The binder covers a surface of the actinomycete GTP pyrophosphokinase, ppGpp synthetase I, that is built largely from loops. An acidic stretch faces the arginines of the binder's first helix, while a region rich in basic side chains meets its other helices and its aspartate-rich tail.

Target sequence: MTPLRTFEAKDGWPALRERLAEHVPDVTALDEAVEFAVRWHGDQRRPAGEPYVEHLLEVVAILVEGLGVTDMDMLRVAVLHDVVEDTDCELDTVREKFGGRVAELVGWVTKGDDRAAYLANLASAPKDALTVKLADRMSNVQRLGTHPRQAKQQSYYRETVRTIVPLTRGFPWFAQWYARWQAQFSHLA

Starting minibinder, 66 residues: MRDERRLRRRLRRIFRRAFYEYVEANPGRGDDFPAALLRLARRRGDAELFATYYYYLEFPDDFDGF

Co-folded model of the target and the binder:
Amino acid sequence: MTPLRTFEAKDGWPALRERLAEHVPDVTALDEAVEFAVRWHGDQRRPAGEPYVEHLLEVVAILVEGLGVTDMDMLRVAVLHDVVEDTDCELDTVREKFGGRVAELVGWVTKGDDRAAYLANLASAPKDALTVKLADRMSNVQRLGTHPRQAKQQSYYRETVRTIVPLTRGFPWFAQWYARWQAQFSHLA
Amino acid sequence: MRDERRLRRRLRRIFRRAFYEYVEANPGRGDDFPAALLRLARRRGDAELFATYYYYLEFPDDFDGF
Repeated sequence: MTPLRTFEAKDGWPALRERLAEHVPDVTALDEAVEFAVRWHGDQRRPAGEPYVEHLLEVVAILVEGLGVTDMDMLRVAVLHDVVEDTDCELDTVREKFGGRVAELVGWVTKGDDRAAYLANLASAPKDALTVKLADRMSNVQRLGTHPRQAKQQSYYRETVRTIVPLTRGFPWFAQWYARWQAQFSHLA
Repeated sequence: MRDERRLRRRLRRIFRRAFYEYVEANPGRGDDFPAALLRLARRRGDAELFATYYYYLEFPDDFDGF
């Protein structure tokens, strides 16, 4: 089996920014969004203990190095996608700082009180929002085996196969990646 | 009373912090955490920890986040 391609950002934003400079002509325009996200997320950690910002930067790396995205607002959404969901930051604050398009897209990927309704509604999301969401899920599931709870590894695998994989039909690159991922982690079914 | 959305975000933050601290102190025992959270709530008589635990039971996928 071919090893699954993974996207990492362990050395922080300055290192990733330098790595992406040849792909995104104005990558330094993302500095403000990264600084904002770091401030709001504070000392938040991933389940395995890494700084939360590494997840946000992995999403940027997937969009740029995986898909060739250069749309700066999409990259801002990648960085900001959880700031409303996980912190006291409000969507209106995002709109004021980063504009209406960024806020609209963040809104599409911000879960409300009903997880099932949120996941069902993604089928109707704008293509740009869905692109960011697929990259977001990829960042987390590329390392699914590192979650400290086996029960969560299984439930997240099942949810991803049931609700996210079908959304990849219009996205050939994601569809291929998720198919390989699904085979690699099929022991979690 | 606070907005229910803000309460749920607060409870998720409490869960994540307690989970990270538990896993750091108890490597390899992550699946025991929900029971450990309940025990902690009982030991302290802490209404917020109880609320966190019971909200987790109802919406587990919202609390076991990445």

All structures and binding outcomes described here are computed, not measured.

## Step 1: F66Y

There is reason to expect that F66Y makes binding neither stronger nor weaker. The binder's last residue keeps its ring against target Pro47, Asn140, His147 and Tyr156. Tyrosine trades target Leu144 for Lys152 and hydrogen-bonds to the Asn140 backbone, with no evident benefit. The starting design remains the parent sequence, the best so far.

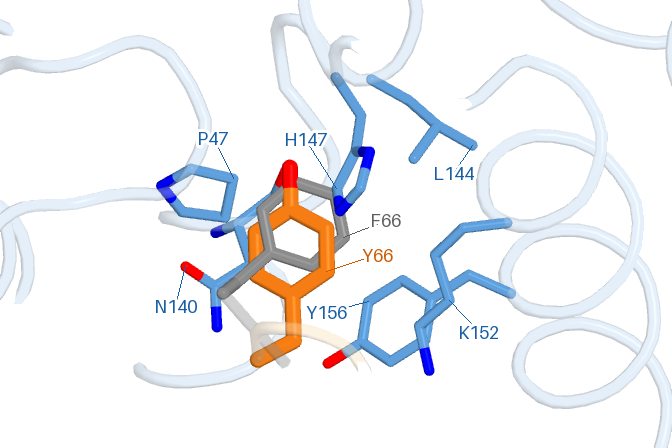
F66Y, with the old side chain gray, the new one orange, and target residues including Pro47, Asn140 and Tyr156 blue. Only one of the repeated predictions is pictured each time, with dashes for its possible hydrogen bonds; a bond that most other predictions lack is treated as absent in the text.

## Step 2: F19L and F66Y

F19L with F66Y is evaluated for binding, and the prediction is favorable. In the first helix, Phe19 touches target Pro47, His147, Pro148 and Arg149, whereas leucine touches only Arg149. The binder gains backbone hydrogen bonds to target His147, Arg149 and Lys152, but loses salt bridges to Asp86 and Asp88. Since F66Y alone is neutral, the smaller residue at 19 may let its neighbors settle better. Both changes are kept.

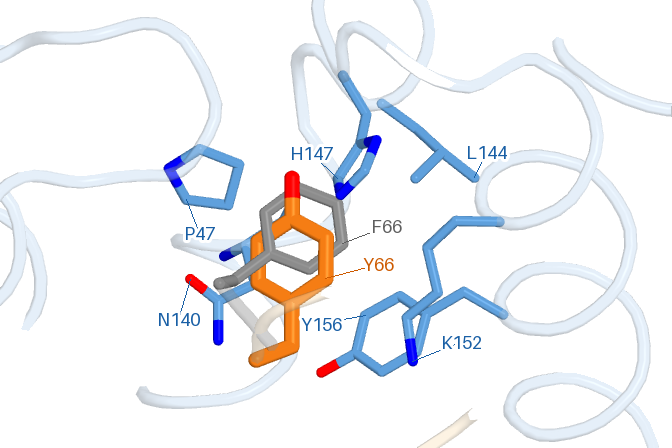
F66Y among target Pro47, Leu144, His147 and Tyr156.

## Step 3: F63T

The predicted grip of the F63T variant tightens. Neither side chain at this tail position makes steady contact with the target, so the effect is probably indirect. Next door, binder Asp62 settles against target Arg115, and binder Asp64 rearranges its hydrogen bonding to target His147 and Lys152. Thr63 joins the parent sequence.

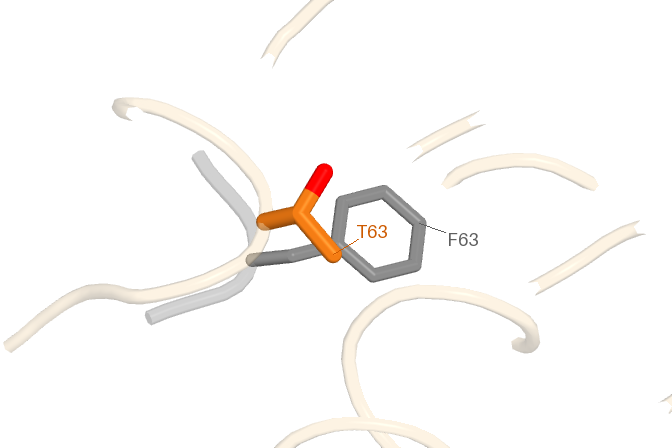
F63T, with no target residue near enough to draw.

## Step 4: D62Y

Between the parent sequence and the D62Y variant, the better predicted binder is the parent, by far. Asp62 in the tail forms salt bridges with target Lys111 and Arg115. Tyrosine lies against both and hydrogen-bonds to the target backbone, but this apparently cannot replace a negative charge between two basic groups.

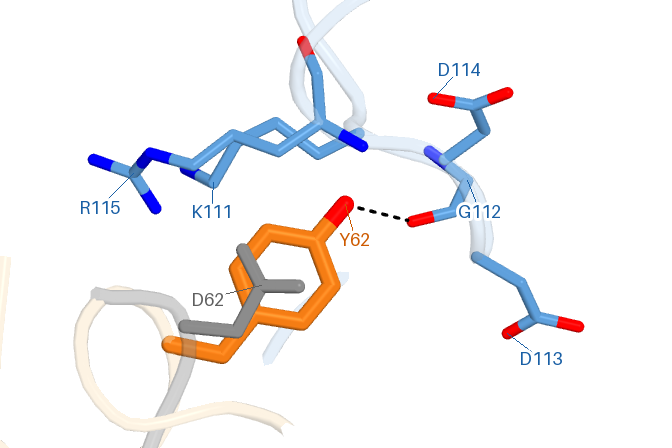
D62Y beside target Lys111, Asp113 and Arg115.

## Step 5: Y20F

Y20F is expected to leave binding much as it is. Without its hydroxyl, this first-helix ring loses target Arg45 but still rests on Gly49, suggesting that the hydroxyl contributes little. The change is not kept.

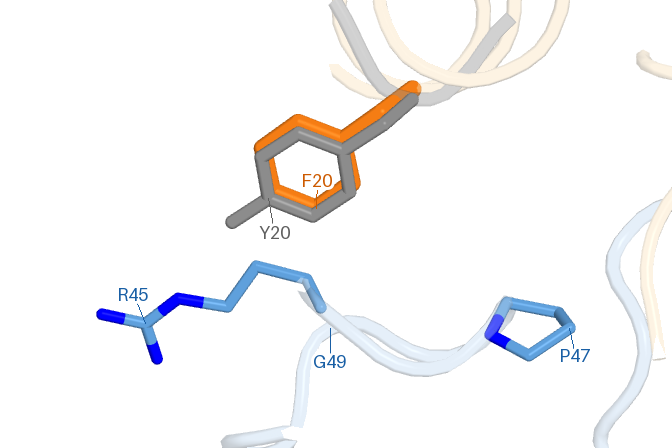
Y20F near target Arg45, Pro47 and Gly49.

## Step 6: R12N and Y66G

For R12N with Y66G, the computed call is strongly unfavorable. Asn12 loses the first helix's hydrogen bond to the backbone of target Glu85. Gly66 hydrogen-bonds to target Asn140 but has no ring for the pocket lined by Pro47, Leu144, His147 and Tyr156. The vacant pocket is a plausible cause, though either change could contribute.

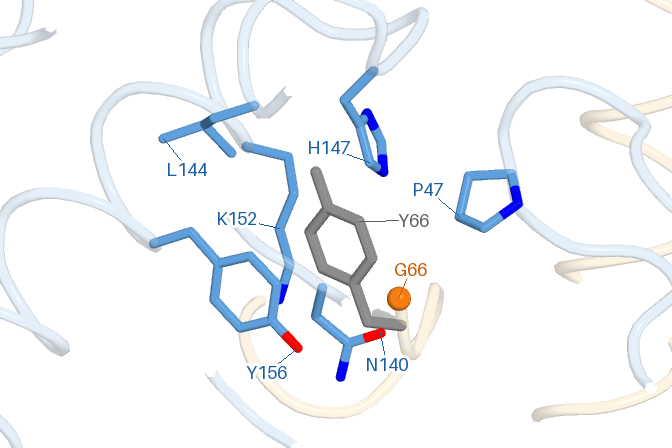
Y66G among target Pro47, Asn140, Leu144 and Tyr156.

## Step 7: L19E and D61Q

With L19E and D61Q, the modelled grip loosens greatly. Glu19 forms a salt bridge with target Arg149, while binder Gly30, Asp31 and Tyr56 lose their polar bonds to it, as if displaced by a competitor. In the tail, Gln61 gives up a salt bridge to target Lys152 and a hydrogen bond to Ser155. The two effects cannot be separated.

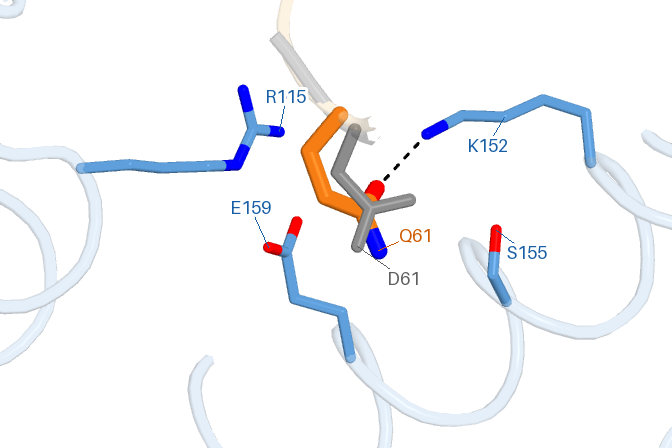
D61Q near target Arg115, Lys152, Ser155 and Glu159.

## Step 8: Y56L

Of the parent sequence and the Y56L variant, the parent is predicted to bind far better. Tyr56, in the third helix, hydrogen-bonds to target Arg149, which leucine only grazes. Binder Gly30, Asp31 and Pro34 also lose interactions with that arginine. A long, flat ring may hold it in place for these other partners.

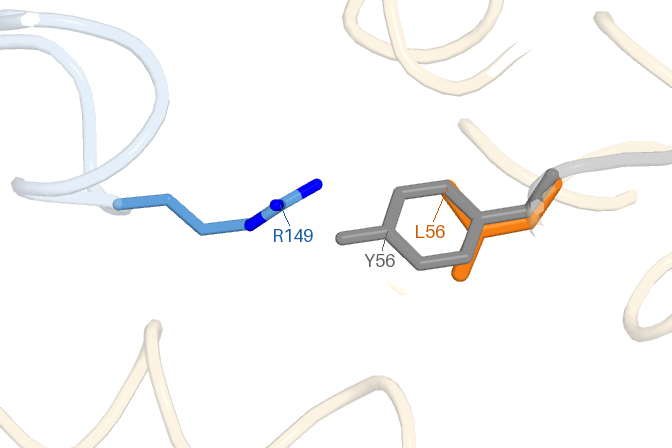
Y56L beside target Arg149.

## Step 9: R5K and Y66H

There is reason to expect that R5K with Y66H makes binding much weaker. Lys5, in the first helix, keeps the charge but loses the salt bridge to target Glu90. His66 leaves the pocket for target Tyr52. A smaller, more polar ring may suit the pocket poorly, although it is not tested alone.

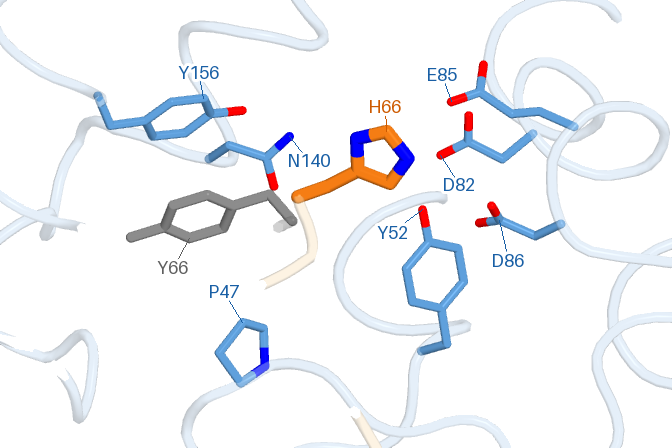
Y66H with target Pro47, Tyr52, Asn140 and Tyr156.

## Step 10: R8N and D62Y

R8N with D62Y is assessed, and the prediction is strongly unfavorable. Asn8 drops the first helix's salt bridge to target Asp113, and Tyr62 again forfeits those to target Lys111 and Arg115. D62Y fares badly by itself, so the cost of R8N is unknown.

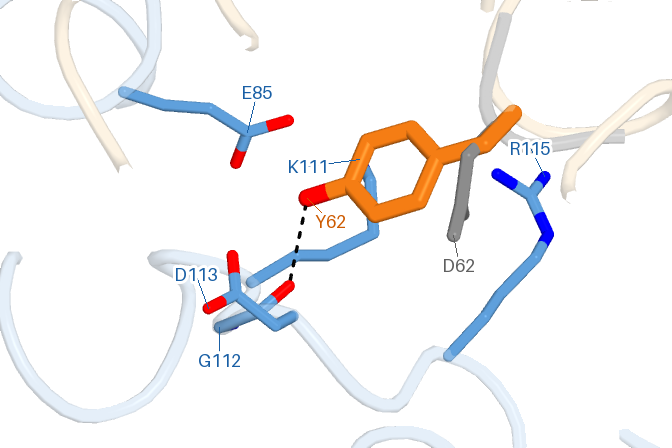
D62Y near target Glu85, Lys111 and Arg115.

## Step 11: I14T and L19F

The computed grip of the variant with I14T and L19F loosens. Position 14, in the first helix, has no lasting target contact with either residue. Phe19 regains target Pro47 and His147, but binder Gly30 loses its hydrogen bond to target Arg149, and binder Asp61 its salt bridge to target Lys152. This fits the idea that bulk at 19 disturbs other contacts, though threonine may also weaken the helix.

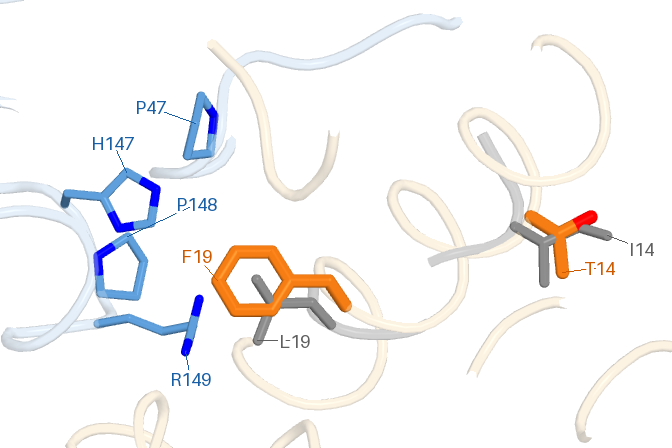
L19F and I14T, with target Pro47, His147, Pro148 and Arg149.

## Step 12: Y55L and G65P

Set against the variant with Y55L and G65P, the parent sequence is the better predicted binder. Position 55, in the third helix, makes no steady target contact, and position 65 only brushes the target before and after. Proline may restrict the tail, but the contacts of these residues do not explain the result.

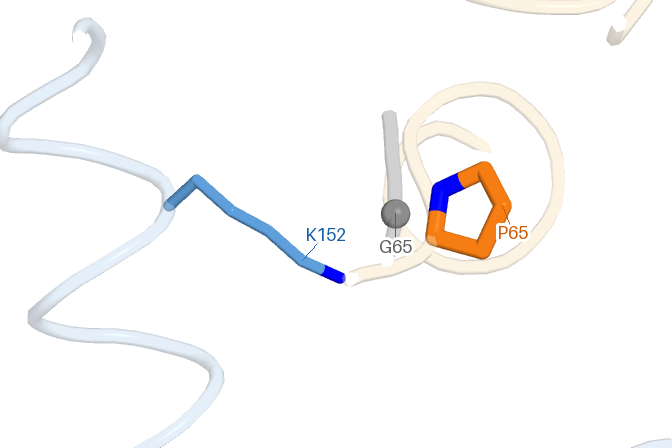
G65P near target Lys152.

## Step 13: D31M and D61S

D31M with D61S is expected to weaken binding greatly. In the parent sequence, Asp31 of the second helix pairs with target Arg149 and hydrogen-bonds to the backbone of Gln150 and Ala151, while binder Asp61 pairs with target Lys152. The variant cannot be placed reliably on the target, so its contacts are unknown. Removing both carboxylates plausibly costs it this basic region.

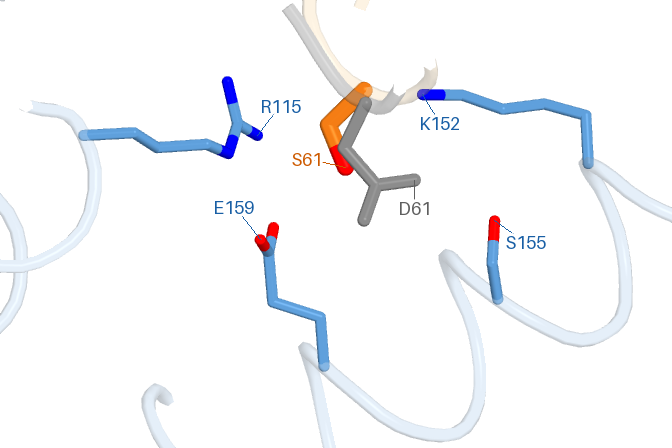
D61S with target Arg115, Lys152, Ser155 and Glu159.

## Step 14: Y20L and Y56F

For Y20L with Y56F, the computed call on binding is favorable. Leu20 preserves contact with target Arg45 and Gly49. Phe56 lies against target Arg149 instead of hydrogen-bonding to it, which, given Y56L, suggests that the ring matters more than the hydroxyl. Binder Arg6 and Arg17 gain salt bridges to target Asp88 and Asp43, respectively. Neither change can be credited alone, and both enter the parent sequence.

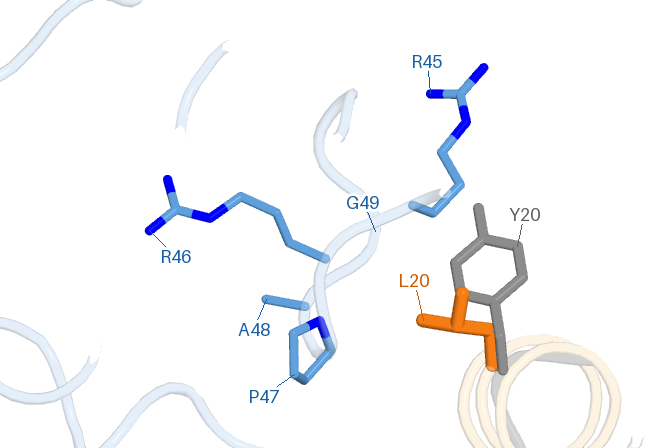
Y20L beside the target segment from Arg45 to Gly49.

## Step 15: R9Y and L19Q

With R9Y and L19Q, the predicted grip loosens. In the first helix, Tyr9 hydrogen-bonds to the backbone of target Val84 but lacks arginine's salt bridge to Asp88. Gln19 loses target Pro148, and binder Asp31 loses its salt bridge to target Arg149. Lost charge at 9, added polarity at 19, or both may be responsible.

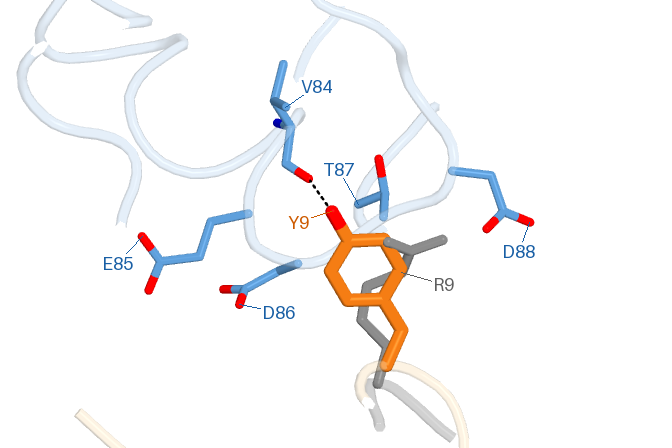
R9Y along the target loop from Val84 to Asp88.

## Step 16: M1H and D31E

Of the parent sequence and the variant with M1H and D31E, neither is predicted to bind better. Binder residue 1 has no steady contact in either form. Glu31 retains the salt bridge to target Arg149 and the hydrogen bonds to the Gln150 and Ala151 backbone, so a longer acid seems tolerated. The parent sequence stands.

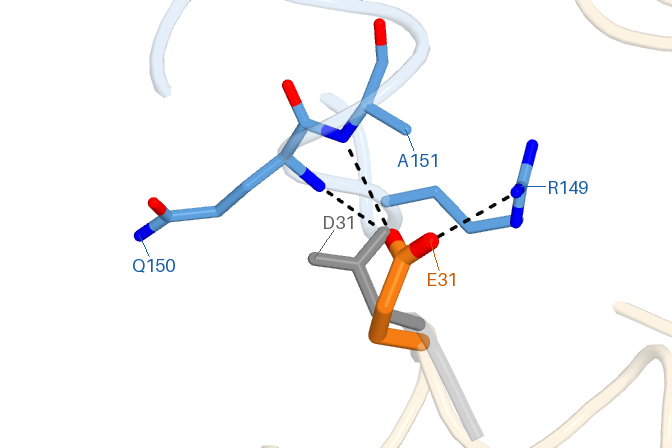
D31E beside target Arg149, Gln150 and Ala151.

## What the predictions favor

The best design comes from step 14 and carries F19L, Y20L, Y56F, F63T and F66Y. It is predicted to bind far better than the starting design, with a confidently modelled interface.

Final sequence: MRDERRLRRRLRRIFRRALLEYVEANPGRGDDFPAALLRLARRRGDAELFATYYYFLEFPDDTDGY

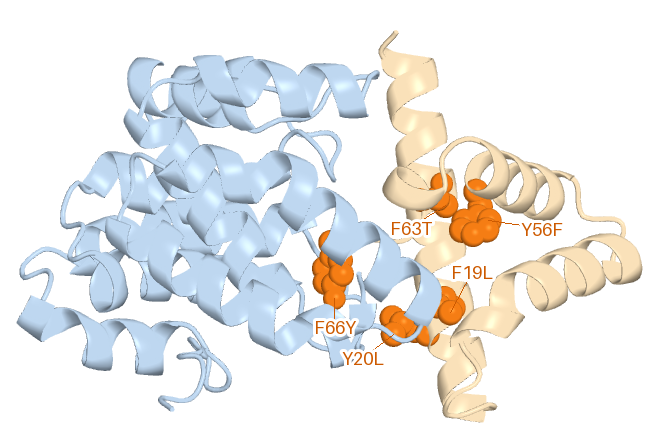
The final complex, with the target pale blue, the binder pale orange, and side chains that differ from the start as orange spheres.

The predictions favor matching charge on both sides of the site. First-helix arginines, including Arg6 and Arg9, face the target's acidic loop, while binder Asp61 and Asp62 meet target Lys111, Arg115 and Lys152. Around target Arg149, they favor a binder with either acid at 31, an aromatic ring at 56 and leucine at 19. Position 66 fills its pocket with phenylalanine or tyrosine, position 20 accepts a ring or leucine, and threonine is preferred to phenylalanine at 63 despite making no steady contact.

The clearest things to avoid are trading the charge at 62 for a ring and the ring at 56 for leucine. Paired changes also argue, less directly, against neutral residues at 9, 31 and 61, bulky or polar ones at 19, and glycine or histidine at 66.